The site on this carrier domain-containing protein from an unclassified Pseudomonas mixes greasy and polar chemistry. Its mostly helical surface sets methionines and other nonpolar side chains beside acids and serines, so an antibody Fv must cover the former without leaving the latter short of partners. All structures and outcomes here are computed, not measured.

Target: MEAKVVGLIEEAMEADEGTLTVDQALDWDSIALVTFMAMADEHLNKTLSASRLNKCVTVRDVITLVSE

Starting Fv: VH: EVQLQQSGAELVRPGASVKLSCTASGFSITDYAIHWVKQRPEQGLEWIGRIIPKRNNIRYAPKFQDKATITADTSSNTAYLQLSSLTSEDTAVYYCTRSPITFFFLLDYWGQGTTLTVSS VL: DIQMTQTTSSLSASLGDRVTISCRASQDLLKLLNWYQQKPDGTVKLLIYYTNKLQSGVPSRFSGSGSGTDYSLTISNLEQEDIATYFCQQGYELPPTFGGGTKVEIK

In silico complex, binder last:
């Protein structure tokens, strides 16, 4: 689950595979944010709140939100 | 040329069901999400739901969860909207529209609309 | 759901005029705001996405601006073919929601 979520974040941000760490600050724009929401819906069957996702600061925060 | 061709106008009685179709040309529906939107003069445009045919992944707005059934047939490149237990509130124009799978709030091409009239 | 408000439901303008249509959201959209044109025959086309990005094939007289909760669509030189109803739509959260529309007519 954790590695899968990190991979989707990397894809949404157009970052190279394996370059993000869980404690890394999440520096994404609103396009990357909604792209990740679409991927979580498709690949994880999770409907995420954009406003909650926008409050995430680190990659770990996103992993925690998806795991709820 | 990207096109979404919708089925013709329907006149149906309350309590019946109807199945509306949306046939794509110029692209494969397996590469996109297909959405349905309802339009009434006083309630405006309302998103019903969407299907991602590649994975048969379907989402509905809560309001339409018990009213609408969205399906697709990839062999005919066609998406469908079935509406059940029809009432006068279902009288509307229904549009199909597409979006990229990874940007499903961007409704970039629209069908011509299908008018549904539910009348006693 | 995010409420989208287009306060002006109808406006009349002359050919060649600059027309501006406003749209307000009930919360910050982070610029995830799209504009659609519905012609009198019911045909719907995407004009602008992500606040100010012009869809392919859309004339350059159309432009968009805004941020936060306040957005606008501008037609710099109104033409006869621009008679239509214009809708804003937020692309920030499910369900995507639309403004009530602004009908543009030639006087």
């Amino acid at each position: 689950m954790e590695a899968k979520v990190v991979g989707l974040i990397e894809e949404a941000m157009e970052a190279d595979e394996g370059t993000l760490t869980v404690d890394q600050a999440l520096d994404w724009d609103s396009i990357a944010l909604v792209t990740f929401m679409a991927m979580a819906d498709e690949h994880l069957n999770k409907t995420l709140s954009a406003s909650r996702l926008n409050k995430c600061v680190t990659v770990r925060d996103v992993i925690t939100l998806v795991s709820e | 040329e990207v096109q979404l061709q919708q089925s013709g106008a329907e006149l149906v009685r309350p309590g019946a069901s109807v199945k509306l179709s949306c046939t794509a040309s110029g692209f494969s529906i397996t590469d996109y999400a297909i959405h349905w939107v309802k339009q009434r003069p006083e309630q405006g445009l309302e998103w019903i739901g969407r299907i991602i045919p590649k994975r048969n992944n379907i989402r509905y707005a809560p309001k339409f969860q018990d009213k609408a059934t969205i399906t697709a047939d990839t062999s005919s490149n066609t998406a469908y909207l079935q509406l059940s237990s029809l009432t006068s509130e279902d009288t509307a124009v229904y549009y199909c529209t597409r979006s990229p799978i990874t940007f499903f709030f961007l409704l970039d091409y629209w069908g011509q609309g299908t008018t549904l009239t539910v009348s006693s | 759901d995010i409420q989208m408000t287009q306060t002006t439901s109808s406006l009349s303008a002359s050919l060649g005029d600059r027309v501006t249509i406003s749209c307000r959201a009930s919360q910050d959209l982070l610029k995830l705001l799209n504009w659609y044109q519905q012609k009198p025959d019911g045909t719907v086309k995407l004009l602008i996405y992500y606040t100010n990005k012009l869809q392919s094939g859309v004339p350059s007289r159309f432009s968009g601006s805004g941020s936060g909760t306040d957005y606008s669509l501008t037609i710099s030189n109104l033409e006869q073919e621009d008679i239509a109803t214009y809708f804003c739509q937020q692309g920030y959260e499910l369900p995507p929601t639309f403004g009530g529309g602004t009908k543009v007519e030639i006087k």

Numbering runs sequentially along each chain. Fv residues are marked heavy-chain or light-chain, and unmarked residues are the target's.

## Mutant 1

Heavy-chain F104Y + light-chain L32Y + light-chain Y50T replaces residues that pack, respectively, against Ala38, against Ser30 and Val34, and against Ile31 with a hydrogen bond to Ser30. The mutant is predicted to be a far weaker binder than the starting Fv, which remains the working design. No reliable pose emerges, leaving the cause open.

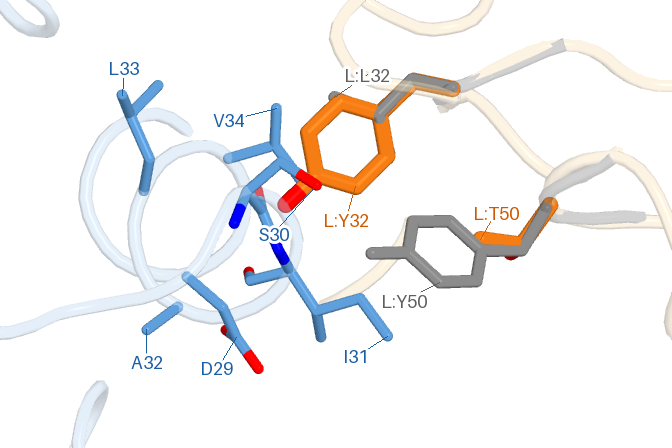
Light-chain L32Y + Y50T overlaid on the earlier pose near Ser30, Ile31 and Val34, with old side chains gray, new ones orange and target residues blue. These views use one predicted model apiece and draw its polar contacts as dashes; the description keeps to bonds found in a majority of the models.

## Mutant 2

In heavy-chain R59K + light-chain E93P + light-chain L94Y, the outgoing arginine bonds to Asp41 and Asn45, the glutamate to Ser49 and the Ala50 backbone, and the leucine grazes Thr47. The model expects binding to fall. The pose is uncertain, though lost polar bonds are a plausible cause.

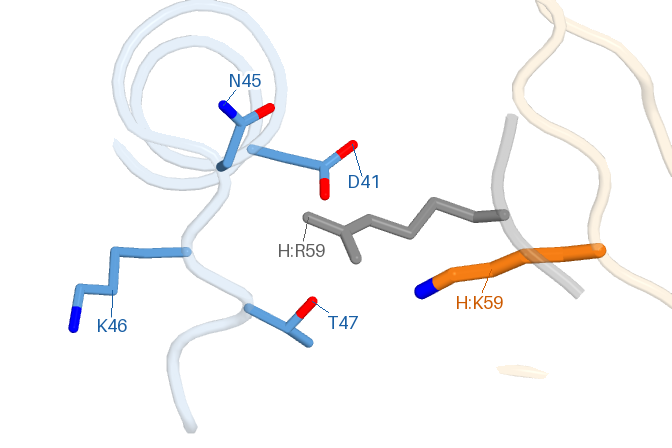
Heavy-chain R59K beside Asp41, Asn45 and Thr47.

## Mutant 3

Heavy-chain I52S changes a CDR-H2 isoleucine that only brushes Glu42. Predicted binding appears greatly enhanced, and this becomes the working design. The serine hydrogen-bonds to Glu42, and heavy-chain Ile101 now packs against that glutamate too. A small hydroxyl probably suits the carboxylate better than a branched hydrocarbon does.

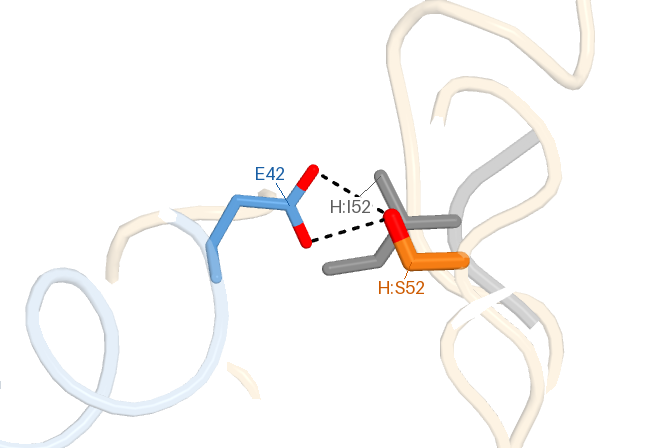
Heavy-chain I52S beside Glu42.

## Mutant 4

Heavy-chain T102K replaces a CDR-H3 threonine resting on Met39. The modelled Fv holds on about as tightly as the working design, so the swap is not kept. The lysine forms a salt bridge with Glu11 and lies along Thr35 and Met39, but heavy-chain Phe103 leaves Val34, perhaps offsetting the gain.

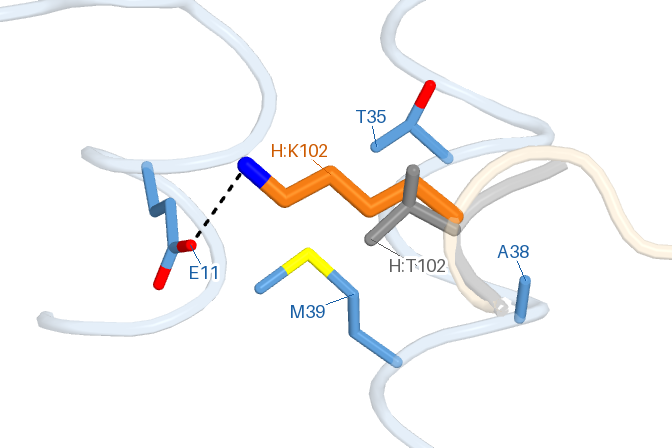
Heavy-chain T102K with Glu11, Thr35 and Met39.

## Mutant 5

Heavy-chain I101V shortens a side chain packed against Glu42. The mutant is predicted to be neither stronger nor weaker, and is set aside. Valine keeps the contact, so the extra carbon seems to matter little here.

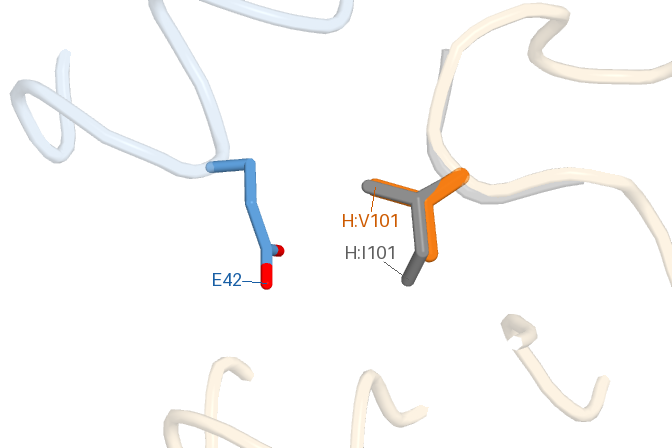
Heavy-chain I101V beside Glu42.

## Mutant 6

Heavy-chain F104H + light-chain L30F + light-chain G91K alters a ring lying on Met37 and Ala38, a leucine touching Ser30 and Asn54, and a glycine near Val34. The model expects binding to fall sharply. It cannot place the Fv with confidence; added polarity or crowding at the nonpolar patch could be responsible.

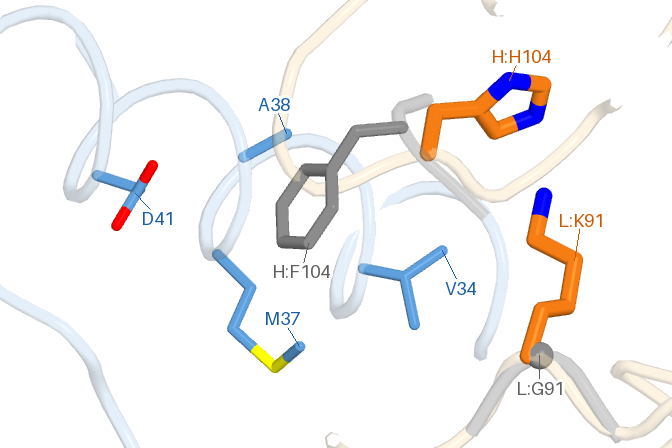
Heavy-chain F104H + light-chain G91K overlaid on the earlier pose near Val34, Met37 and Ala38.

## Mutant 7

Heavy-chain F105L replaces a CDR-H3 ring packed on Met37. Predicted binding appears diminished. Leucine finds no lasting contact, and heavy-chain Thr102 loses Met39. The ring's reach and broad face probably suit the methionine and help seat the loop.

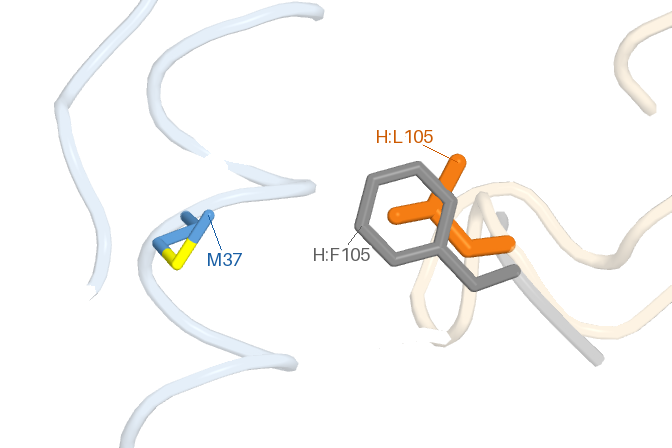
Heavy-chain F105L beside Met37.

## Mutant 8

In heavy-chain R55K + heavy-chain N57H + light-chain Y50R, the outgoing arginine lies against Glu42, the asparagine bonds to the Asp41 backbone, and the tyrosine meets Ser30 and Ile31. The Fv is expected to hold on far more loosely than the working design. Without a dependable pose, contacts cannot explain why.

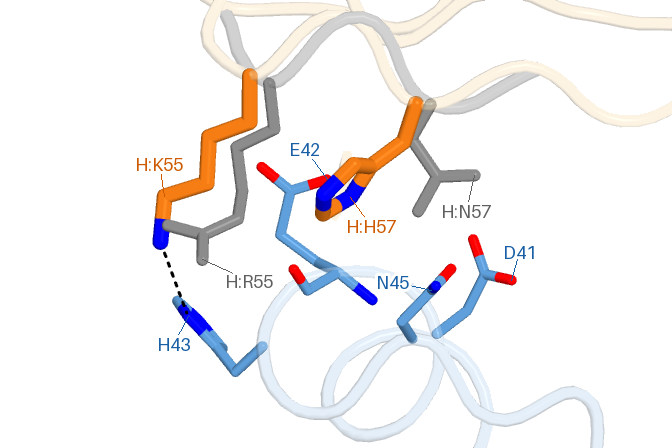
Heavy-chain R55K + N57H near Asp41, Glu42 and Asn45.

## Mutant 9

Heavy-chain N57Q + heavy-chain F104L + light-chain Y92L changes that same asparagine, the ring on Met37 and Ala38, and a tyrosine on Ala50. The mutant is the weaker binder by prediction. Glutamine adds a bond to the Glu42 backbone, but heavy-chain Leu104 misses Met37. Light-chain Leu92 still meets Ala50, while heavy-chain Thr102 loses Met39 and light-chain Glu93 its Ala50 backbone bond. These losses may outweigh the gain.

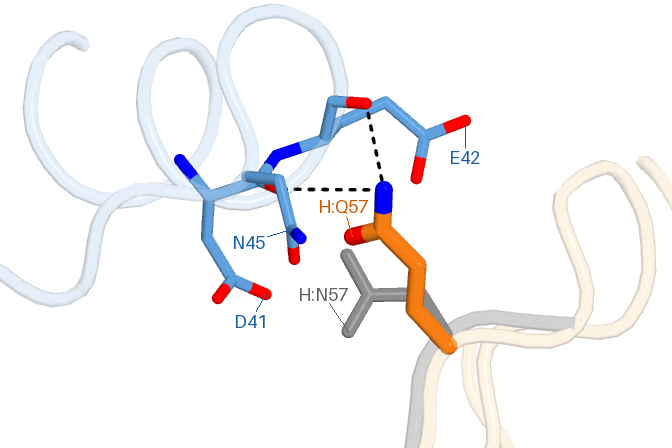
Heavy-chain N57Q with Asp41, Glu42 and Asn45.

## Mutant 10

Heavy-chain R50I + heavy-chain R59L + light-chain G91R replaces both arginines paired with Asp41, along with the glycine near Val34. The model expects binding to fall steeply and offers no trustworthy pose. Hydrocarbons cannot neutralize Asp41, a likely cost, though the new arginine may also crowd the interface.

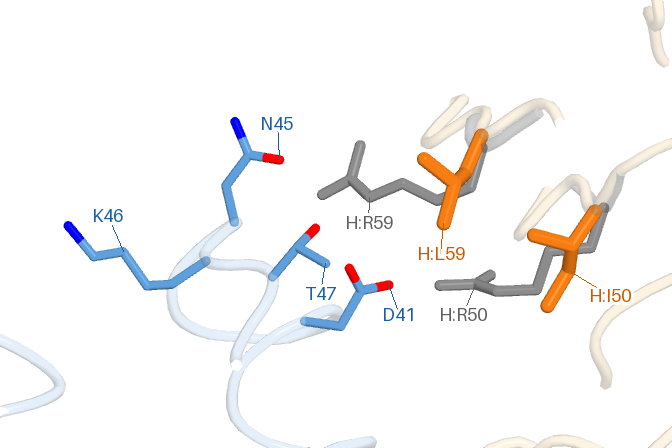
Heavy-chain R50I + R59L overlaid on the earlier pose near Asp41, Asn45 and Thr47.

## Mutant 11

Heavy-chain N57Q + heavy-chain I101V + light-chain E93D changes residues contacting the Asp41 backbone, Glu42 and Ala50, respectively. Computed binding appears diminished. The glutamine reaches both Asp41 and Glu42, and the aspartate keeps the Ala50 contacts, but the valine leaves Glu42 and only skims Ala38. These modest shifts give no clear explanation.

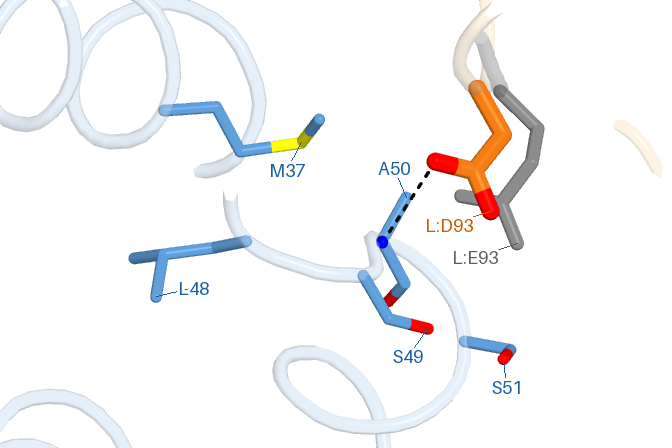
Light-chain E93D near Ser49, Ala50 and Ser51.

## Mutant 12

Heavy-chain R55A + N57H + T102K replaces the arginine on Glu42, the asparagine bonded to the Asp41 backbone and the threonine on Met39. The Fv is predicted to hold on more tightly, and all three swaps enter the working design.

The alanine hardly touches Glu42, while the histidine bonds to the Asp41 and Glu42 backbones and packs on Glu42 and Asn45. The lysine pairs with Glu11, bonds to Thr35 through the backbone, and lies along Thr35 and Met39. Light-chain Glu93 gains packing on Ser49, and heavy-chain Phe103 loses Val34. Since T102K alone made no real difference, the CDR-H2 swaps probably contribute, perhaps with alanine making room for histidine.

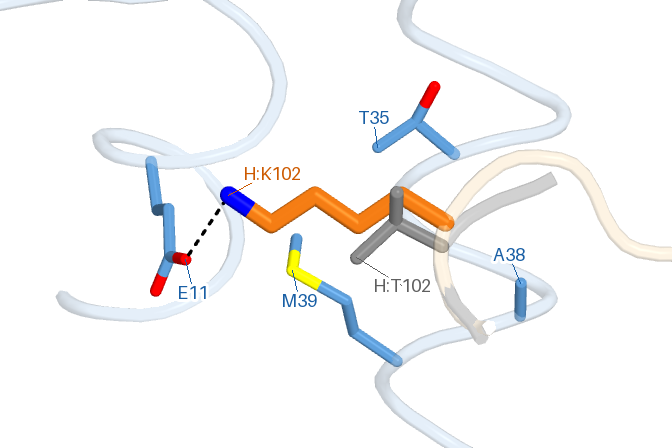
Heavy-chain T102K with Glu11, Thr35 and Met39.

## Mutant 13

Heavy-chain I101H + light-chain L30N + light-chain Y50H changes the isoleucine on Glu42, the leucine on Ser30 and the tyrosine at Ser30 and Ile31. The mutant is predicted to be much the weaker binder. Heavy-chain His101 bonds to Glu42 and light-chain Asn30 keeps its Ser30 contacts, but light-chain His50 makes no bond to Ser30. Despite some new CDR-H2 packing, heavy-chain His57 loses Asn45 and its Glu42 backbone bond, and the Glu11 salt bridge breaks. The damage seems spread across both chains.

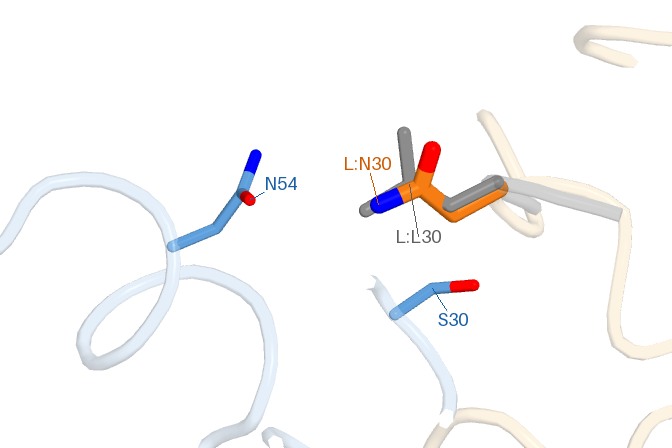
Light-chain L30N with Ser30 and Asn54.

## Mutant 14

Heavy-chain R59K, on its own, replaces an arginine that pairs with Asp41 and hydrogen-bonds to Asn45 and Thr47. The model expects binding to fall. Lysine merely grazes Thr47. Charge alone seems insufficient, probably because it takes arginine's broad guanidinium group to serve several partners at once.

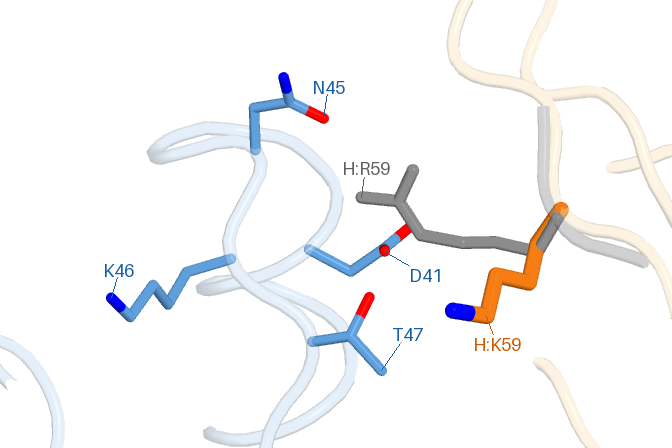
Heavy-chain R59K near Asp41, Asn45 and Thr47.

## Mutant 15

Light-chain L32P replaces a CDR-L1 leucine packed on Ser30 and Val34. Predicted binding appears severely diminished. Proline scarcely reaches Val34, light-chain Leu30 stops packing on Ser30, and heavy-chain Lys102 loses Met39 and its Thr35 bond. The short, rigid ring likely leaves a gap and may distort the loop.

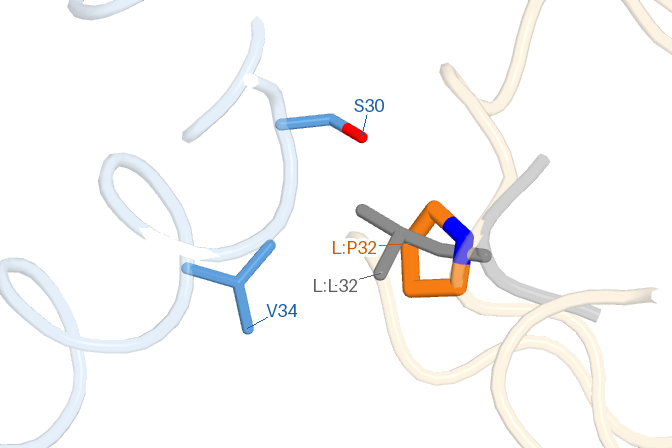
Light-chain L32P with Ser30 and Val34.

## Mutant 16

Heavy-chain F103N replaces a CDR-H3 ring that now only brushes Ile31. The modelled Fv holds on more tightly, and this becomes the working design. Asparagine sits lightly near Val34 and Ala38, light-chain Leu94 gains packing on Met37, and heavy-chain Lys102 loses its Thr35 bond. Shedding an underused ring may let the Fv settle, but the contacts offer only a partial explanation.

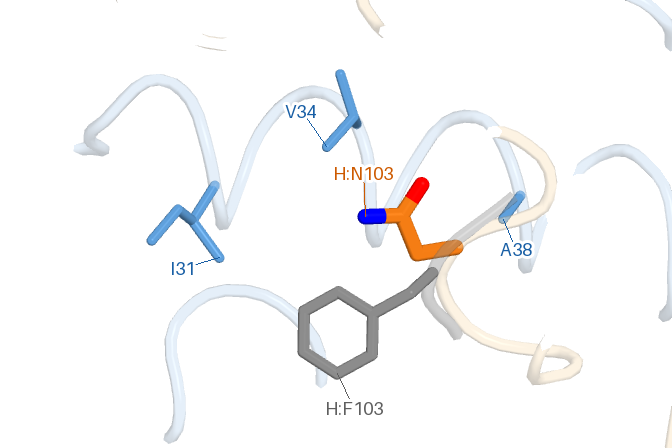
Heavy-chain F103N near Ile31, Val34 and Ala38.

## Mutant 17

Heavy-chain F104V + light-chain Y50W + light-chain E93N changes the ring on Met37, Ala38 and Asp41, the tyrosine at Ser30 and Ile31, and the glutamate bonded along Ser49 to Ser51. The mutant is predicted to be a far weaker binder. No convincing pose forms, and with three well-connected residues gone, none can be singled out.

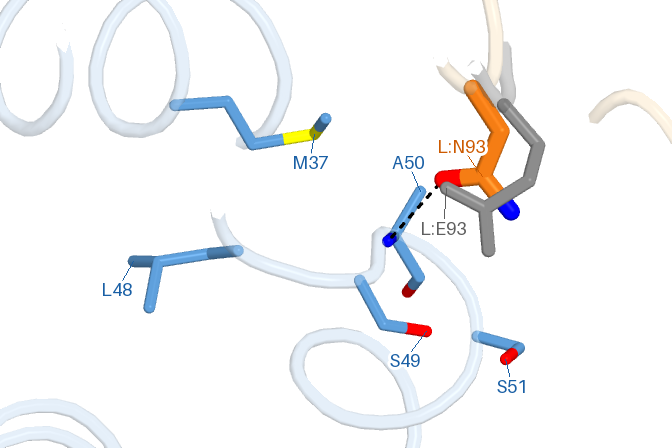
Light-chain E93N near Ser49, Ala50 and Ser51.

## What the predictions favor

The best design is mutant 16, which carries heavy-chain I52S + R55A + N57H + T102K + F103N. It has a confidently modelled interface and is predicted to bind far better than the starting Fv.

Final Fv: VH: EVQLQQSGAELVRPGASVKLSCTASGFSITDYAIHWVKQRPEQGLEWIGRISPKANHIRYAPKFQDKATITADTSSNTAYLQLSSLTSEDTAVYYCTRSPIKNFFLLDYWGQGTTLTVSS VL: DIQMTQTTSSLSASLGDRVTISCRASQDLLKLLNWYQQKPDGTVKLLIYYTNKLQSGVPSRFSGSGSGTDYSLTISNLEQEDIATYFCQQGYELPPTFGGGTKVEIK

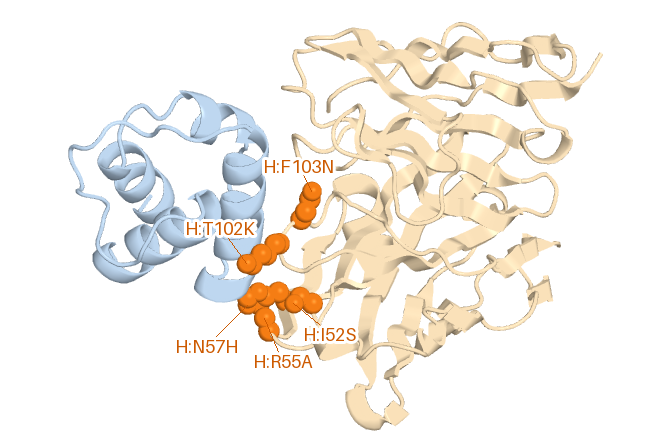
The final complex, with the target pale blue, the Fv pale orange and side chains that differ from the start as orange spheres.

Around the acids, the predictions favor well-fitted polar groups: heavy-chain Arg50 and Arg59 for Asp41, and a small hydroxyl at heavy-chain 52 for Glu42. Heavy-chain His57 along the backbone of those acids and heavy-chain Lys102 toward Glu11 are supported only as a set with heavy-chain Ala55.

On the nonpolar patch, they favor heavy-chain Phe104 and Phe105 over Met37 and Ala38, and light-chain Leu32 over Val34, while heavy-chain 103 does better with a smaller, polar asparagine. At the edges, light-chain Tyr50 serves Ser30 and Ile31, and light-chain Glu93 bonds along Ser49 to Ser51. Mutants changing these two or heavy-chain Phe104 all fare worse, though each also carries other swaps.

The predictions argue against lysine at heavy-chain 59, leucine at heavy-chain 105, proline at light-chain 32 and, less certainly, a long basic side chain at light-chain 91.